Designing a minibinder against a DNA-binding ferritin-like protein (Dps family)

Target sequence: MNLIEKVVGDFGDKRRWREYKARVKALPHGYRTTVEALERYLLHFGATDGDIWLSAFDDLADLFERAAADGTPIREIVGSDPADFAETFAANYGGAGWINKERQRLADAVSRAEQREQSEQHDRSDGGDRS

Starting binder sequence: DRRRRLRRALRLMARAFGRRDPPAAARLARLAESDVDIEDVERRAAAYSGDPKSRSLGRALTFVLIIVRNQ

The predicted pose of the binder on its target:
Amino acid sequence: MNLIEKVVGDFGDKRRWREYKARVKALPHGYRTTVEALERYLLHFGATDGDIWLSAFDDLADLFERAAADGTPIREIVGSDPADFAETFAANYGGAGWINKERQRLADAVSRAEQREQSEQHDRSDGGDRS
Amino acid sequence: DRRRRLRRALRLMARAFGRRDPPAAARLARLAESDVDIEDVERRAAAYSGDPKSRSLGRALTFVLIIVRNQ
């Protein structure tokens, strides 16, 4: 079991994934490297729905295949902030949901940290305070 | 210049989507030949992304906006 299959989980169509990877490997080197980097960046978050991501990666391959055929420079596609490109790209595929979930997780984590801080301050401040 | 980039990005997306979603590709090609500006594309991208029947077109237009914004 390779790492990609593990991350994608109970992927209903391992054939589609293999076909996508073959398309990426057939790209000219610079475009291939770019797609692989975007893929790695997106998979880093770990919160993916397999069928949605399959569609997203198929569209990513379509975009870069056509860009390579047309001679569109890579920088013209991904811009000055490839992470922003990747995140905005992902938002199109129900990734708005996962981005909103990540935003909520961050908000929740800060709230929990704040509660712990308040409890620690309360314990420290309340050490001699009896009512 | 920005308008030229917009047209080029729309044509790129029309060709990229041509195999898997011919209706969306046709609409992108028609937009590329029109005098649509960036604000119009933003409005269309938002509208199409909110409708499951047009999500593919909404995705393509969002890519167009990303490409145009990034120089």
């Amino acid at each position: 079991m390779n790492l990609i299959e593990k991350v994608v989980g109970d992927f209903g169509d391992k054939r589609r994934w293999r076909e996508y990877k073959a398309r990426v490997k057939a790209l000219p080197h610079g475009y291939r490297t770019t797609v692989e980097a975007l893929e790695r960046y997106l998979l880093h978050f770990g919160a993916t729905d397999g069928d949605i991501w399959l569609s997203a990666f198929d569209d990513l391959a379509d975009l870069f295949e056509r860009a390579a055929a047309d001679g569109t420079p890579i920088r013209e596609i991904v811009g000055s902030d490839p992470a922003d490109f990747a995140e905005t790209f992902a938002a199109n595929y129900g990734g708005a949901g996962w981005i909103n979930k990540e935003r909520q997780r961050l908000a929740d984590a800060v709230s929990r940290a704040e509660q712990r801080e308040q409890s620690e301050q309360h314990d420290r401040s309340d050490g001699g305070d009896r009512s | 210049d920005r308008r030229r980039r917009l047209r080029r990005a729309l044509r790129l997306m029309a060709r990229a989507f041509g195999r898997r979603d011919p209706p969306a590709a046709a609409r992108l090609a028609r937009l590329a030949e029109s005098d649509v500006d960036i604000e119009d594309v933003e409005r269309r991208a938002a509208a199409y992304s909110g409708d499951p029947k047009s999500r593919s077109l909404g995705r393509a237009l969002t890519f167009v906006l990303i490409i145009v914004r990034n120089q």

All structures and binding effects here were computed rather than measured, and they may be mistaken.

1. I66H and I67N, in the binder's fourth helix, reduced predicted binding relative to the starting design, which served as the initial baseline. Ile66 had rested against target Phe85 and Thr88, and Ile67 against target Glu76. The candidate could not be placed reliably on the target, possibly because polar side chains suited this partly hydrophobic surface poorly. Both isoleucines stayed.

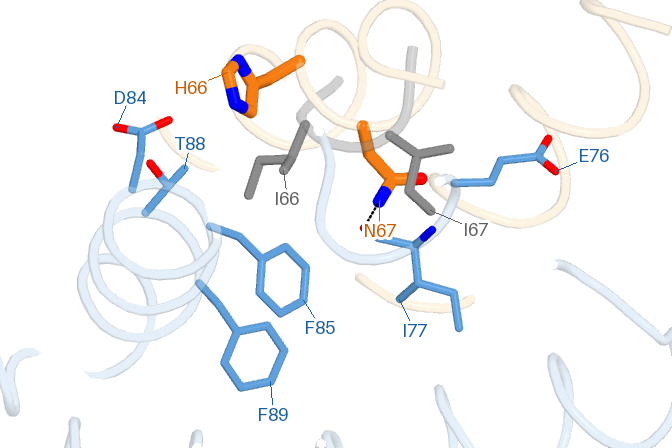
I66H and I67N near target Glu76, Phe85 and Thr88, with old side chains in gray, new ones in orange and target residues in blue. These views use one predicted model apiece and draw its polar contacts as dashes; the text follows the consensus of the predictions, so the two can differ.

2. With F17V in helix 1 and F63N in helix 4, computed binding went up. Phe63 had lain against target Phe89 and Tyr93, whereas Asn63 kept the Phe89 contact and hydrogen-bonded to target Asn92 and Tyr93. Val17 gave up the contact with target Asp59, and binder Ile67 replaced Met13 against target Leu63. Either the new hydrogen bonds or the removal of a ring from beside a carboxylate could have helped. This candidate became the baseline.

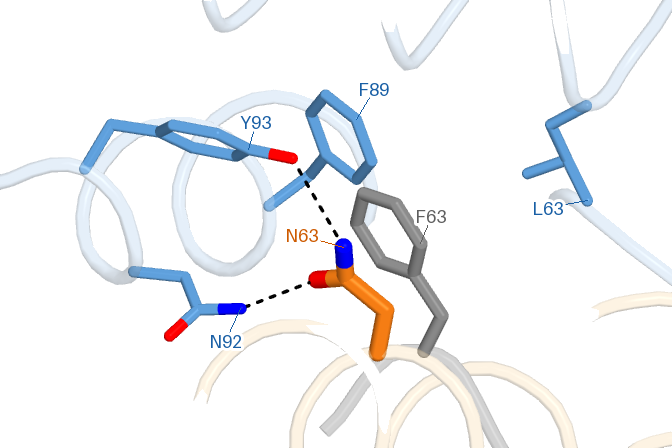
F63N with target Leu63, Phe89, Asn92 and Tyr93.

3. L12I and R19D, both in helix 1, were predicted to impair binding severely and were dropped. Leu12 had nestled among target Leu63, Arg66, Ala67 and Ile77, while Arg19 sat near the similarly charged target Arg23. Aspartate might have relieved that repulsion, yet no dependable complex emerged. Isoleucine branches closer to the backbone than leucine and may have fitted poorly, and aspartate tends to weaken helices.

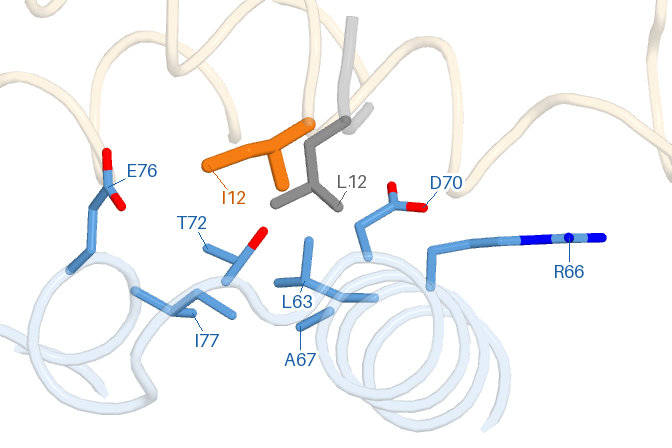
L12I among target Leu63, Arg66, Ala67 and Ile77.

4. The candidate with R2E in helix 1 and I66Y in helix 4 underperformed badly in silico, leaving the baseline in place. Arg2 had no regular partner on the target, while Ile66 met target Phe85 and Thr88. Tyrosine may have been too bulky there, but the binding geometry was too uncertain to tell.

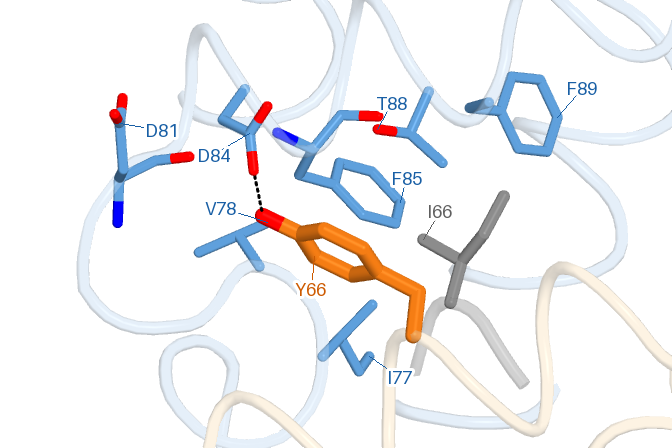
I66Y near target Asp84, Phe85, Thr88 and Phe89.

5. R20F in helix 1, together with Q71E at the binder's C-terminus, sharply reduced predicted binding. Arg20 had formed salt bridges with target Asp58, Asp59 and Asp62, whereas Gln71 only grazed target Arg75 and Glu76. Phenylalanine cannot pair with an acidic cluster, which may be why no convincing arrangement was found, although Glu71 could also have contributed. Neither was kept.

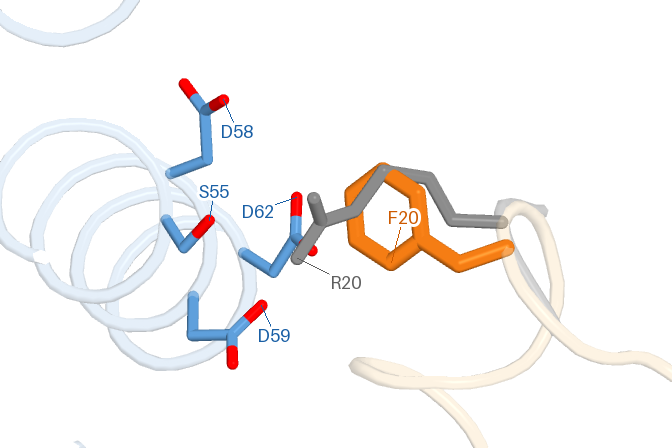
R20F laid onto the earlier design's pose, near target Asp58, Asp59 and Asp62.

6. R19Q in helix 1 and I66V in helix 4 left predicted binding essentially unchanged, so the baseline stood. Gln19 removed the positive charge near target Arg23, and the smaller Val66 still reached target Phe85 and Thr88. Binder Arg20 lost its salt bridge to target Asp59, however, and binder Arg59 lost packing and a backbone hydrogen bond with target Asn92. Gains and losses may have cancelled.

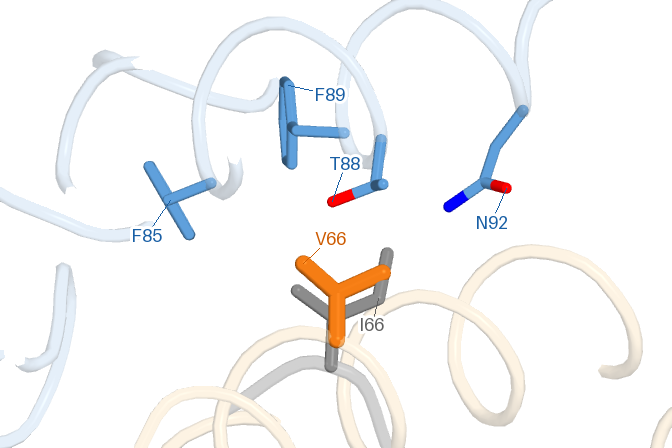
I66V with target Phe85, Thr88, Phe89 and Asn92.

7. Pairing T62N with I66V in helix 4 improved predicted binding, and both entered the baseline. Asn62 leaned on target Asn92 as threonine had, Val66 retained target Phe85 and Thr88, and binder Arg59 again lost contacts with Asn92. These contacts did not explain the gain. Comparison with candidate 6 hinted at a role for Asn62, but the two also differed at binder position 19.

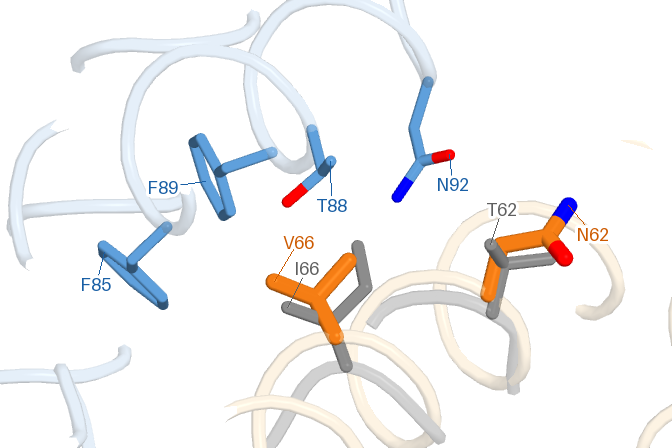
T62N and I66V with target Phe85, Thr88, Phe89 and Asn92.

8. R11E in helix 1 and N63L in helix 4 gave a candidate expected to be a weaker binder, and it was set aside. Neither residue at position 11 engaged the target consistently. Leu63 still touched target Phe89 but could not make asparagine's hydrogen bonds to target Asn92 and Tyr93. Binder Arg59 and Asn62 picked up hydrogen bonds to Asn92, while Leu12 lost target Ile77 and Ile67 lost target Leu63. The result fitted a preference for a polar position 63, without separating that from the charge reversal.

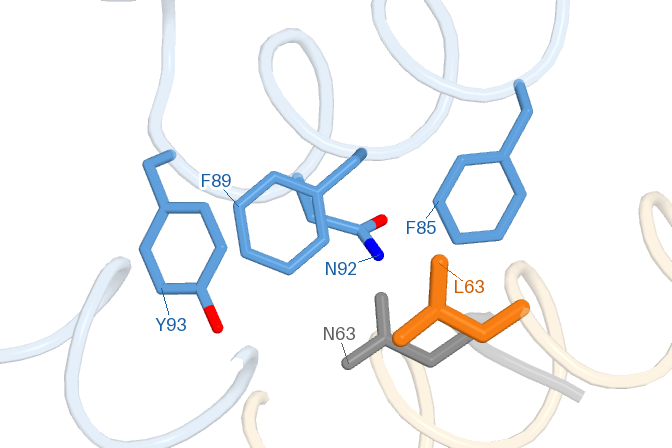
N63L with target Phe85, Phe89, Asn92 and Tyr93.

9. With L12Q in helix 1 and V66I in helix 4, computed binding fell steeply. Gln12 merely brushed target Arg66, Asp70 and Thr72, abandoning leucine's hydrophobic contacts with target Leu63, Ala67 and Ile77. Ile66 kept target Phe85 and Thr88, and binder Arg69 gained a salt bridge to target Asp84. Lost packing at position 12 was a plausible cause, though it was not tested alone. The baseline was retained.

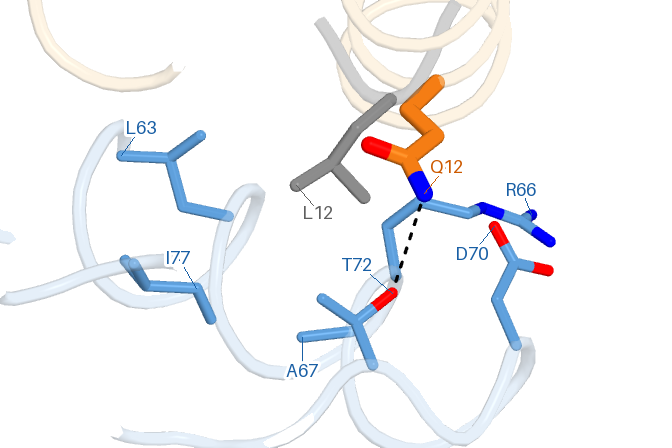
L12Q among target Leu63, Arg66, Ala67, Asp70, Thr72 and Ile77.

10. V17G in helix 1 and R55A in helix 4 underperformed the baseline in silico and were discarded. Neither position held a lasting target contact before or after, so the interface offered no explanation. Glycine's flexibility may have destabilized the first helix.

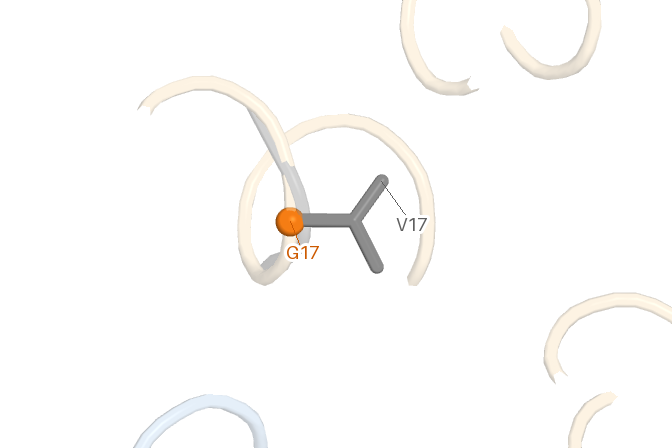
V17G, with no target residue close enough to be drawn.

11. M13V and A16N, both in helix 1, greatly reduced predicted binding and were not carried forward. Met13 had only skimmed target Leu63, while Ala16 sat against target Asp62 and Arg66. The candidate had no well-defined bound position. Asparagine may have crowded a space suited to a methyl group, and both new residues favor helices less than those they replaced.

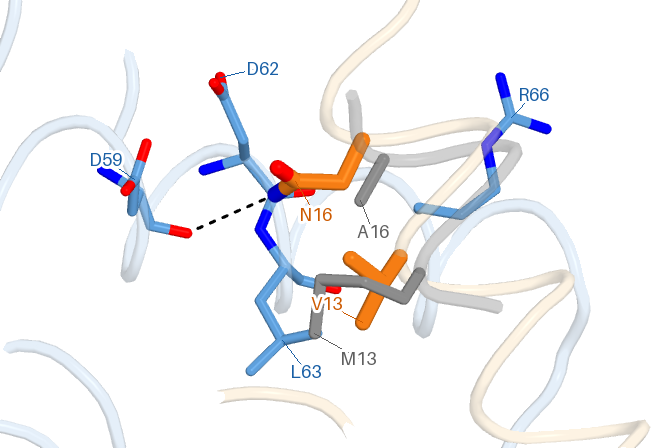
M13V and A16N near target Asp59, Asp62, Leu63 and Arg66.

12. The combination of L12I in helix 1 and I67F in helix 4 was expected to make a much weaker binder, so the baseline held. Leu12 and Ile67 had converged on target Leu63 and Ile77, and changing them left no trustworthy model of the complex. Since both replacements were hydrophobic, this patch probably demanded a particular shape as well.

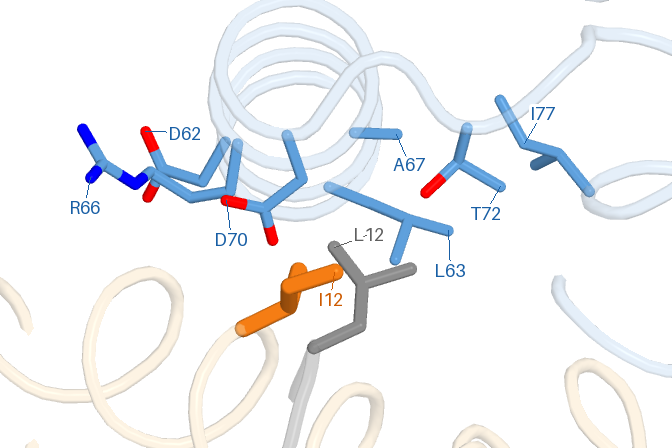
L12I with target Leu63, Arg66, Ala67 and Ile77.

13. N62D and V66M in helix 4 sent computed binding far down, and neither was adopted. Asp62 of the binder still met target Asn92, and Met66 reached target Phe89 in addition to Phe85 and Thr88, but binder Leu12 lost target Ile77. Such modest contact changes hardly accounted for the drop. The longer methionine may have shifted the binder, or the added negative charge may have been unwelcome on this acidic target.

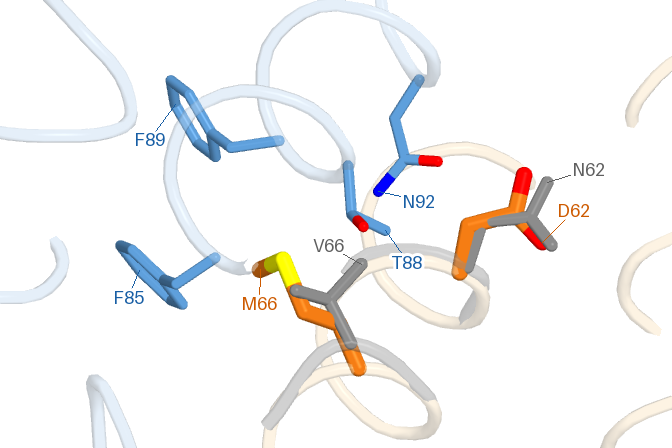
N62D and V66M with target Phe85, Thr88, Phe89 and Asn92.

14. R15Y in helix 1 and N70Y in helix 4 were predicted to impair binding heavily and were rejected. Arg15 had lain along target Arg66 and formed a salt bridge with target Asp70. Binder Asn70 had touched target Phe85 and hydrogen-bonded to the backbone of target Val78 and Asp81. No reliable placement remained, perhaps because tyrosine could supply neither the charge of one nor the compact amide of the other.

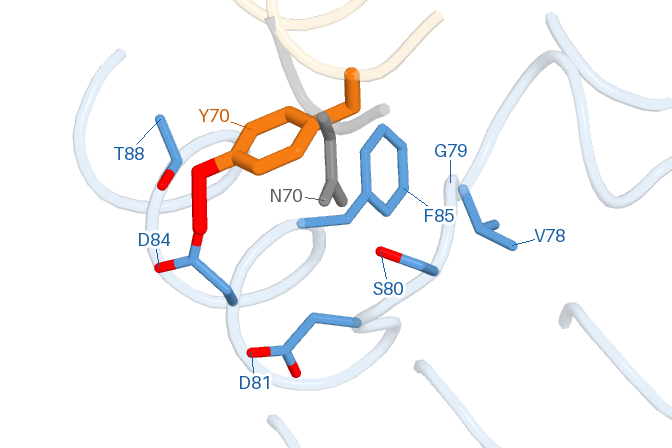
N70Y near target Val78, Gly79, Ser80, Asp81 and Phe85.

15. The candidate with G18A in helix 1 and I38V in helix 3 outperformed the baseline in silico and replaced it. Neither position made persistent contact with the target before or after, although binder Arg20 gained a salt bridge to target Asp58. Alanine may have steadied the helix carrying Arg20, but an indirect effect of Val38 was also possible.

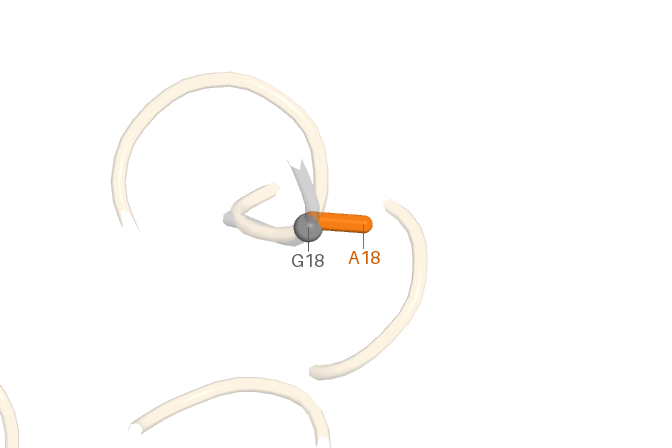
G18A, with no target residue near enough to be shown.

16. With A16G in helix 1 and E33R in helix 2, predicted binding was strongly reduced, and the baseline stayed. Gly16 scarcely reached target Asp62 and Arg66, where alanine had rested, and binder Asn62 lost its packing against target Asn92. Position 33 had no consistent target partner either way. Together with candidate 11, this suggested that alanine's size suited position 16, although both candidates carried a second substitution.

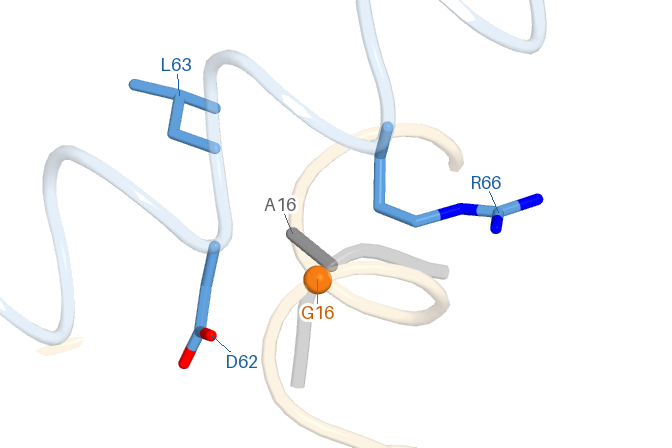
A16G with target Asp62, Leu63 and Arg66.

The best design was candidate 15, which carried F17V, G18A, I38V, T62N, F63N and I66V and was expected to be a far stronger binder than the starting design.

Final sequence: DRRRRLRRALRLMARAVARRDPPAAARLARLAESDVDVEDVERRAAAYSGDPKSRSLGRALNNVLVIVRNQ

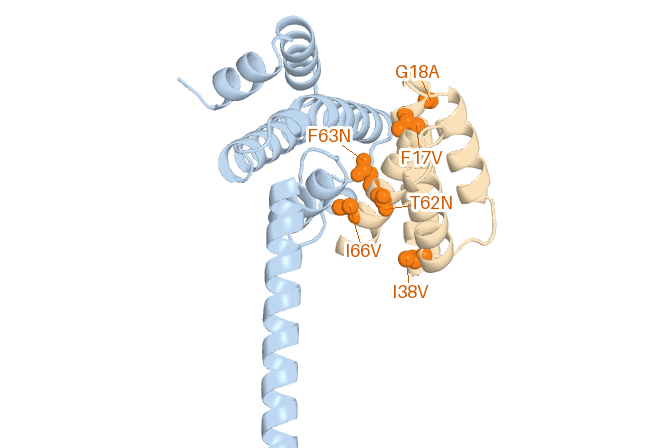
The final complex, with the target in pale blue, the binder in pale orange and side chains that differ from the start as orange spheres.

Overall, the predictions favored a binder gripping this target through helices 1 and 4, though the paired substitutions made each preference an inference. On helix 1, they favored leucine at 12 against target Leu63, Ala67 and Ile77, alanine at 16, and arginines at 8, 15 and 20 facing target Glu76, Asp70 and the Asp58/Asp59/Asp62 cluster, respectively. On helix 4, they favored asparagines at 62 and 63 beside target Asn92 and Tyr93, valine or isoleucine at 66 against target Phe85 and Thr88, isoleucine at 67 against target Leu63 and Ile77, and asparagine at 70 for hydrogen bonding to the target's loop backbone. They argued against glycine at binder positions 16 to 18, polar or differently shaped residues at 12 and 67, aromatic or longer side chains at 66, and aromatic replacements for Arg15, Arg20 or Asn70.